Substitutions in a nanobody against a structural head protein

The target was a structural head protein, or possibly one domain of it: MNSLAYKTTVVFGKTYRVTGNKAFISILDSRGNICFELNIAEKKACQPCNNFRRYCSGIGIAPGDLIKKILNSVN

The starting binder was a 120-residue nanobody: QLQLVESGGGLVQPGGSLRLSCEASGFTSGFLLSGWYRQAPGKQRELVAYILRNGLTNYADSVKGRFTISRDNAKNTVYLQMNSLRPEDTAIYYCAKMDLDSGGYVTIYWGKGTPVTVSS

Structure prediction before any mutation:
């Protein structure tokens, strides 16, 4: 079973966890807060969380660009 | 203009095999996710398999061990190898690709579908 139980990565010095299953994919920060979630089975996405958006604004990175970088760096 | 074109569907006997292809054209893309969905008559469209940008895959329980999703990034093509086909696999198979814009919004692109019939 190829579930994404937990994969971690570091992007710009901050640790993220990427989890998922047959139905959805989530990105969590090091404190366990949801940054982004995509419901694959229902083809719905949760918007990036307000805290994640605020962080992105503070470092000058668009939220979607950071999400892509996180997902590309997970081994 | 971005297009998804499925091919490889058809009529096969139970126990047979088919390979579906989904070629993306029109733009160079770094899609977040590519997937195969299917819809049998009178049923809702359901997820069959998906593959992430980084190559990780997942499958519906009903096809696990029989179907394999793969891709060729040089050809911008995603494949579904379907083995040990059963009558319940009869459906229209749709390719889907999910793109994530810079703002974090997801757009889903669909192919027109390729019919697969499994019957004696």
């Amino acid at each position: 079973m190829n579930s994404l139980a937990y994969k971690t990565t570091v992007v710009f010095g901050k640790t993220y966890r990427v989890t998922g299953n047959k139905a959805f994919i989530s990105i969590l920060d090091s404190r366990g807060n949801i940054c982004f979630e995509l419901n694959i089975a229902e083809k719905k996405a949760c918007q990036p969380c307000n805290n994640f958006r605020r962080y992105c604004s503070g470092i000058g990175i668009a939220p979607g660009d950071l999400i892509k970088k996180i997902l590309n760096s997970v081994n | 203009q971005l297009q998804l074109v499925e091919s490889g569907g058809g009529l096969v006997q139970p126990g047979g095999s088919l390979r579906l292809s989904c070629e993306a054209s029109g733009f160079t893309s770094g899609f977040l996710l590519s997937g195969w969905y299917r819809q049998a008559p009178g049923k809702q469209r359901e997820l069959v398999a998906y593959i992430l940008r980084n190559g990780l895959t997942n499958y519906a329980d009903s096809v696990k061990g029989r179907f394999t999703i793969s891709r060729d990034n040089a050809k911008n093509t995603v494949y579904l190898q379907m083995n040990s086909l059963r009558p319940e696999d009869t459906a229209i198979y749709y390719c889907a690709k999910m793109d994530l814009d810079s703002g974090g919004y997801v757009t889903i692109y669909w192919g027109k579908g390729t019919p697969v019939t499994v019957s004696s």

The site combined a target helix bearing Gly64, Lys68 and Leu71 with strands and loops bearing hydrophobic Ile25, Phe36, Leu38 and Ile40. The nanobody met it with its binding loops (CDR1, CDR2 and CDR3) and part of its framework. Numbering here runs sequentially along each chain and follows no antibody scheme. All structures and effects on binding were a prediction model's plausible guesses, not measurements.

Each variant was compared with the working design, the best so far. Substituted residues always belonged to the binder, and the partners they touched to the target.

The first variant combined Asn54→Ser and Asn58→Thr in CDR2 with Tyr105→Asn in CDR3. Asn54 had hydrogen-bonded to the Val74 backbone, Asn58 had touched Lys22, and Tyr105 had rested on Gln47. Predicted binding was about the same, so the starting design stayed. Ser54 still touched Val74, Thr58 also reached Asn21, and Asn105 hydrogen-bonded to Gln47, perhaps offsetting the bond lost at position 54.

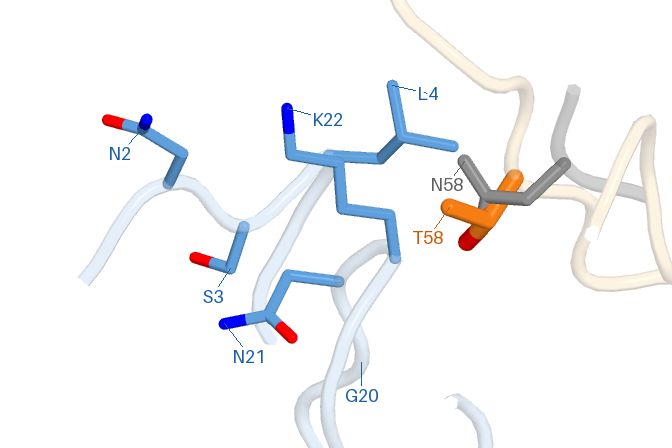
Asn58→Thr near target Asn21 and Lys22, with the old side chain gray, the new one orange and target residues blue. The close-ups each come from a single predicted structure, whose polar contacts are dashed; a bond that most other predictions lack is treated as absent in the text.

Next came Tyr50→Arg in CDR2 with Gly103→Asp and Gly104→Tyr in CDR3. Tyr50 had hydrogen-bonded to the Asn21 backbone and lain against Lys22 and Ile40, while both glycines grazed Pro48 and Gly64. By the model, this variant was far less likely to bind. It could not be placed reliably, so contacts offered no explanation.

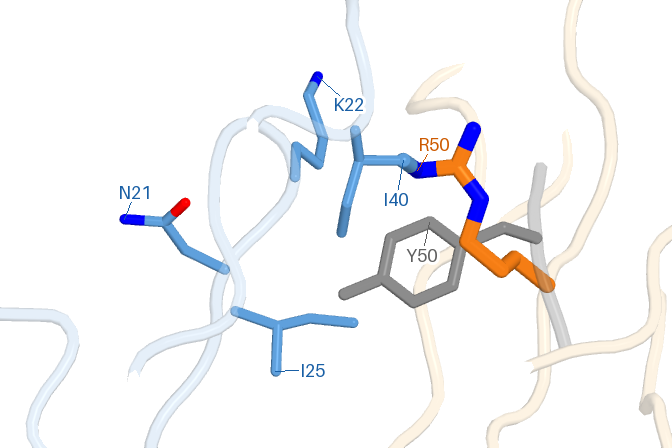
Tyr50→Arg with target Asn21, Lys22, Ile25 and Ile40.

Leu56→Tyr in CDR2 was paired with Leu100→Gln in CDR3. Leu56 had only brushed Lys7, whereas Leu100 had nestled among Phe36, Gly64, Ile67 and Lys68. The pair was predicted to destabilize the complex greatly. No dependable structure emerged, but a polar amide may have suited that greasy pocket poorly.

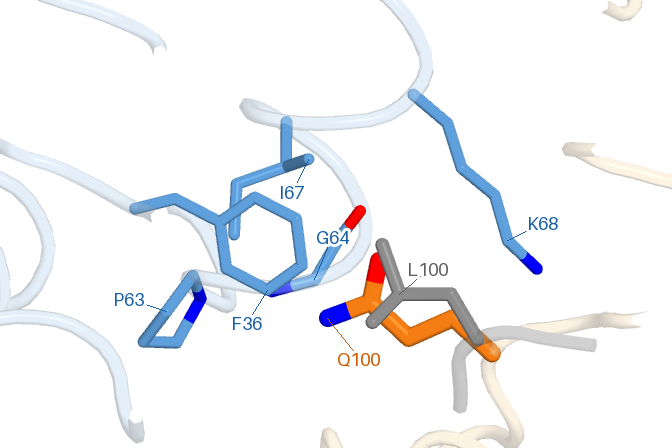
Leu100→Gln, overlaid on the working design's pose, with target Phe36, Ile67 and Lys68.

Leu100→Asp changed the same pocket residue, alongside Ser102→Thr, where the serine had shared a backbone hydrogen bond with Gly64. The model judged binding less likely and left the arrangement uncertain. The cost of burying a charged carboxylate was one plausible cause.

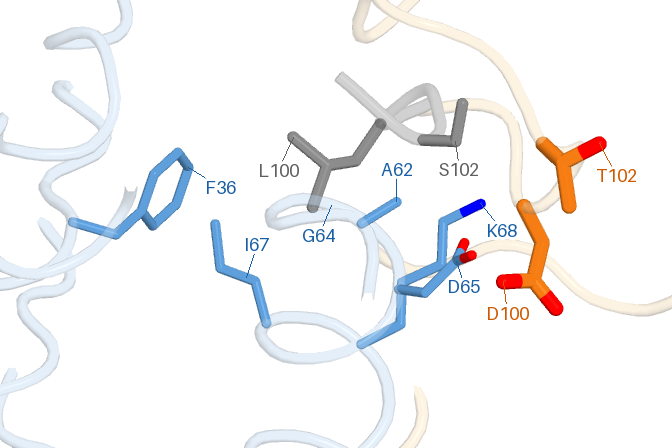
Leu100→Asp and Ser102→Thr, overlaid on the working design's pose, with target Phe36, Gly64 and Lys68.

Tyr59→Phe removed a hydroxyl from a CDR2 residue that scarcely reached Lys22. Predicted stability was essentially unchanged. Phe59 made no consistent contact, suggesting a peripheral position.

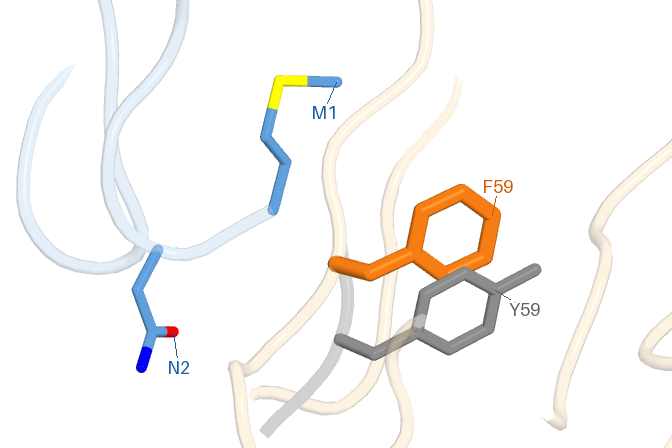
Tyr59→Phe with target Met1 and Asn2.

Tyr50→Thr, Asn58→His and Leu100→Asn altered the CDR2 residues against Lys22 and the leucine beside Phe36. Together they were predicted to destabilize the complex, and no trustworthy placement was found. Smaller, polar residues at 50 and 100 may have covered the target's hydrophobic surface less well.

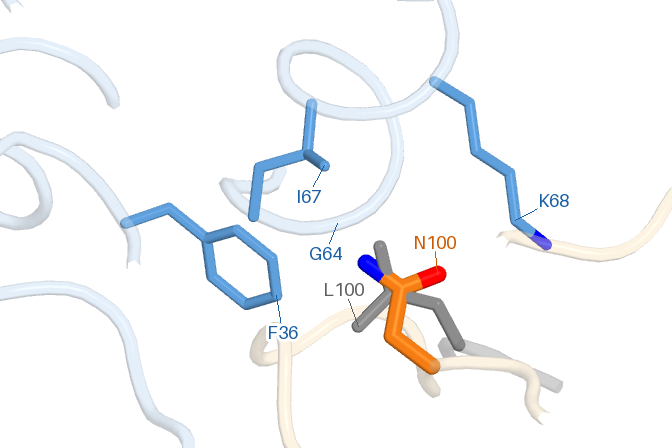
Leu100→Asn with target Phe36, Gly64, Ile67 and Lys68.

Arg53→Pro in CDR2 and Asp101→Ser in CDR3 replaced residues that had skimmed Asn72 and Gly64, respectively. Binding was modelled as about equally likely. Pro53 settled against Leu71 and Asn72, and binder Ser102 gained a hydrogen bond to Asp65, so added contacts did not guarantee progress.

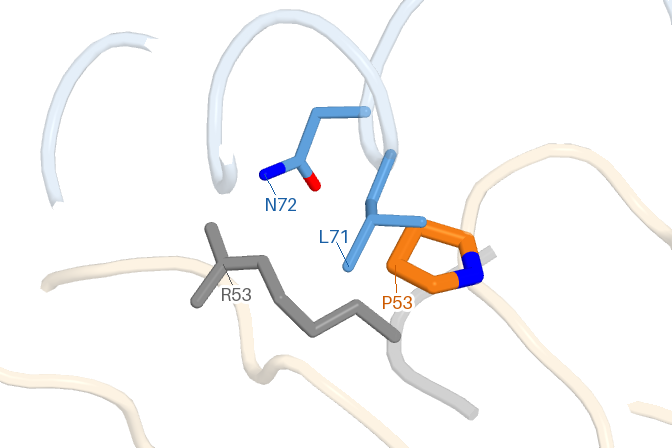
Arg53→Pro with target Leu71 and Asn72.

Leu32→Ile in CDR1 came with Ser102→Gly. Leu32 had leaned on Leu71, and Ser102 had bonded to Gly64. The prediction hardly moved. Both interactions survived, presumably because isoleucine remained hydrophobic and a bond between backbones needed no side chain.

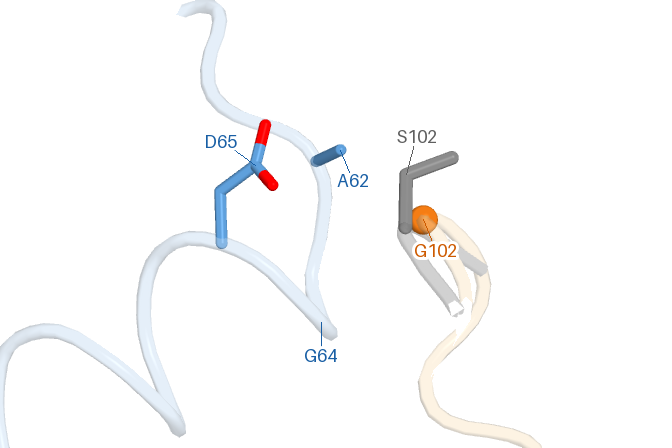
Ser102→Gly with target Ala62, Gly64 and Asp65.

Gly103→Asp, Val106→Thr and Ile108→Leu all lay in CDR3. Gly103 had sat at the interface's edge, Val106 against Leu38 and Ala45, and Ile108 against Lys43. The computed effect was neutral, leaving the starting design in place. Asp103 formed a backbone hydrogen bond with target Arg53, Thr106 lost Leu38, and Leu108 kept Lys43. Gain and loss may have balanced.

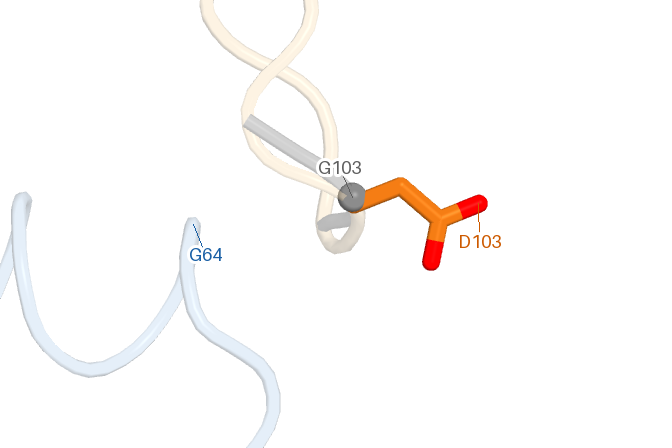
Gly103→Asp with target Gly64.

Arg53→Ser was combined with Met98→Phe in CDR3. Arg53 had hardly met Asn72, while Met98 had touched Leu38 and Lys43. The pair was predicted to stabilize the complex, and this variant became the working design. Ser53 hydrogen-bonded to Asn72 and Phe98 lay on Leu38, although binder Asn54 lost its bond to Val74. Either the short hydrogen-bonding side chain or the rigid hydrophobic ring could have been responsible.

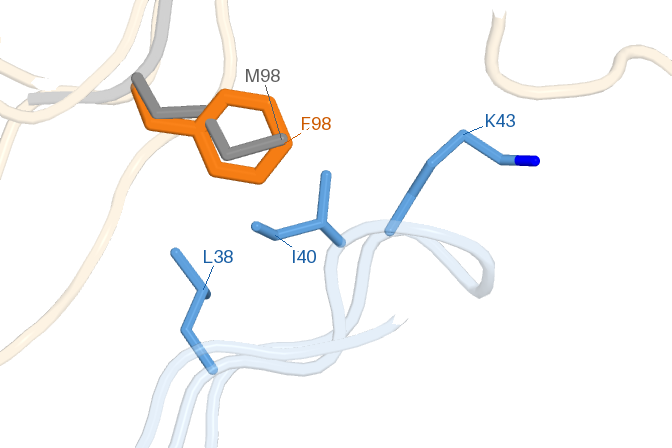
Met98→Phe with target Leu38, Ile40 and Lys43.

Asn54→Ile and Ser102→Ile followed. Asn54 had by now bonded to the Leu71 backbone, and Ser102 still held Gly64. The variant was less likely to bind, by the model. Ile102 kept its backbone bond, but Ile54 touched Asn75 instead of bonding to Leu71, and binder Ser53 lost its bond to Asn72. This suggested that the trouble lay in CDR2.

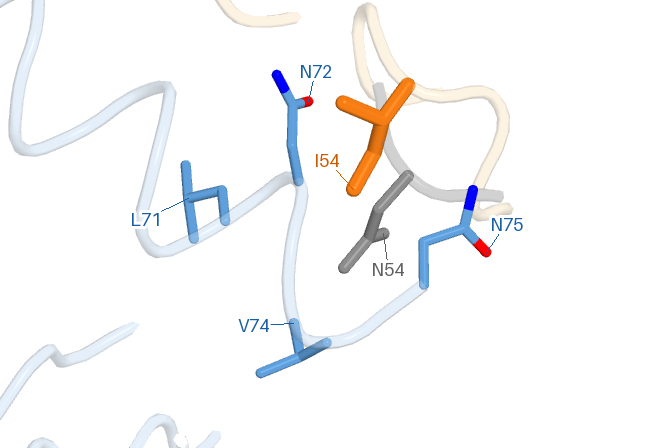
Asn54→Ile with target Leu71, Asn72, Val74 and Asn75.

Another variant joined Leu32→Ile, Tyr105→Arg and Val106→Leu. Leu32 had contacted Leu71, Tyr105 had contacted Gln47, and Val106 had touched Phe36, Leu38 and Ala45. The model found binding more likely, and all three were carried forward. Ile32 added Lys68, Leu106 traded Phe36 for Lys44, and Arg105 had no lasting partner. Binder Ser53 and Asn54 formed new bonds to the Leu71 backbone and binder Asp99 regained its salt bridge with Lys68, though binder Leu100 lost some packing. Since Ile32 had appeared in a neutral variant, the longer reach of Leu106 was an attractive but unproven explanation.

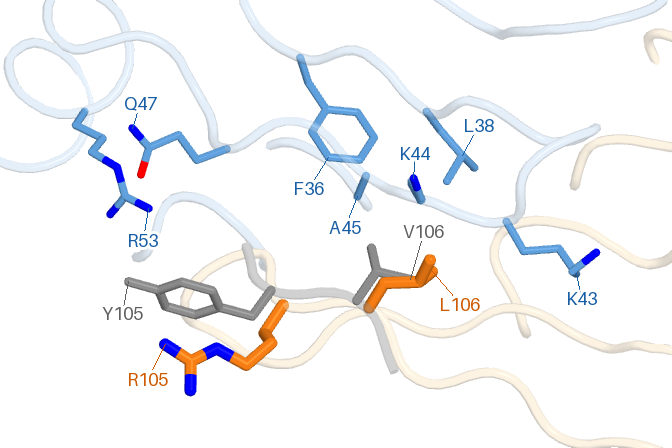
Val106→Leu and Tyr105→Arg with target Leu38, Lys44, Ala45 and Gln47.

Asn54→Gly was tried alone. Asn54 had contacted Lys7 and shared a backbone hydrogen bond with Leu71. The substitution was predicted to stabilize the complex and entered the working design. Gly54 kept the Leu71 bond, binder Ser53 and Asn58 gained bonds to the backbones of Asn72 and Asn21, respectively, and binder Phe98 reached Ile40. Glycine's small size and backbone freedom probably let the loop seat better.

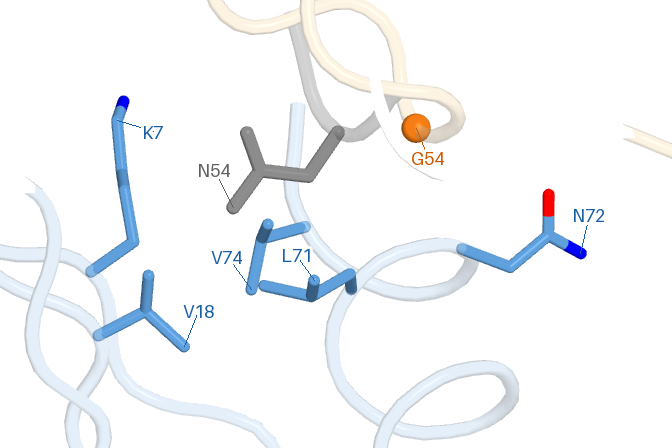
Asn54→Gly with target Lys7, Leu71 and Asn72.

Gly54→Ile then placed a branched side chain on the residue bonded to Leu71. The complex was predicted to be less stable, so glycine stayed. Ile54 touched Lys7 and Val18, but the Leu71 bond vanished, as did the contacts just gained by binder Ser53, Asn58 and Phe98. Its bulk apparently displaced the loop.

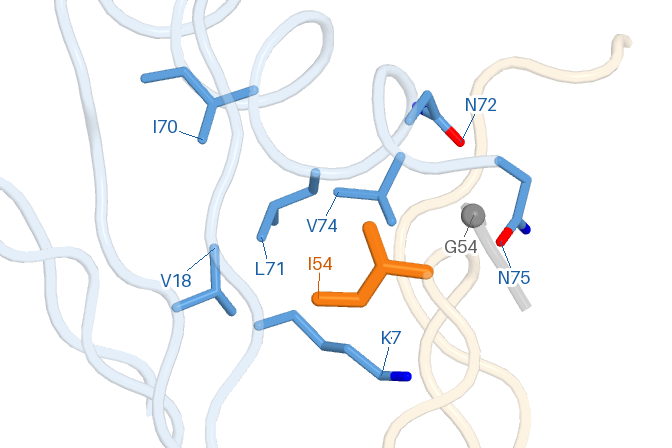
Gly54→Ile with target Lys7, Val18 and Leu71.

Ile32→Trp, Tyr50→Arg and Asn58→Tyr came together. Ile32 had touched Lys68 and Leu71, while Tyr50 and Asn58 had each bonded to the Asn21 backbone. By the model, binding became far less likely. Much of the packing persisted, but the Asn21 bonds disappeared, along with those from binder Ser53 to Asn72 and binder Gly54 to Leu71. Packing seemingly could not make up for this polar network.

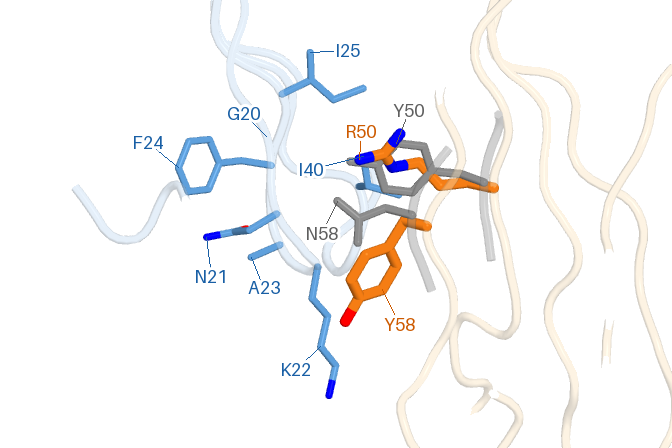
Tyr50→Arg and Asn58→Tyr with target Asn21, Lys22, Ile25 and Ile40.

Leu52→Phe in CDR2 was paired with Leu100→Trp. Leu52 had rested on Ile25, and Leu100 on Phe36 and Ile67. The pair was predicted to destabilize the complex severely. The model gave no reliable arrangement, but either ring may have been too large for a space that fitted leucine.

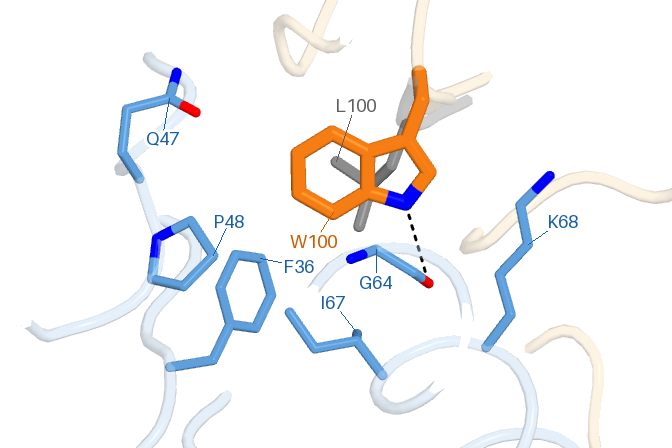
Leu100→Trp with target Phe36, Gly64, Ile67 and Lys68.

The best design overall carried Leu32→Ile, Arg53→Ser, Asn54→Gly, Met98→Phe, Tyr105→Arg and Val106→Leu: QLQLVESGGGLVQPGGSLRLSCEASGFTSGFILSGWYRQAPGKQRELVAYILSGGLTNYADSVKGRFTISRDNAKNTVYLQMNSLRPEDTAIYYCAKFDLDSGGRLTIYWGKGTPVTVSS

By the model, it was far more likely to bind than the starting nanobody, although its interface was predicted with only moderate confidence.

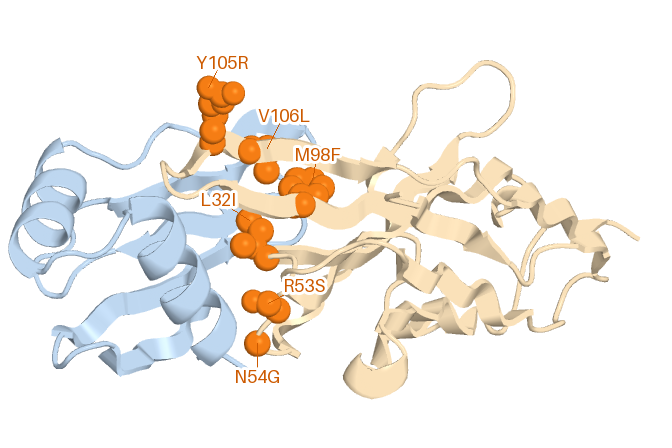
The final complex, with the target pale blue, the binder pale orange and side chains that differ from the start as orange spheres.

The predictions favored a binder that covered the target's hydrophobic residues with suitably sized side chains: Leu100 against Phe36 and Ile67, Phe98 and Leu106 around Leu38, Leu52 on Ile25, and Ile32 on Leu71. They also favored hydrogen bonds to the target backbone, from Tyr50 and Asn58 to Asn21 and from small Ser53 and Gly54 to the helix. Binder Asp61 and Asp99 paired with target Lys22 and Lys68, and framework Tyr37, Leu47 and Trp110 covered the region of target Ile40 and Lys43, though none of these was varied. Binder positions 59, 101 and 105 appeared tolerant.

The predictions disfavored isoleucine at binder position 54, the clearest lesson because it was tested alone. They also disfavored every variant that replaced Tyr50 or put a polar, charged or much larger residue at position 100, although those substitutions always came with others.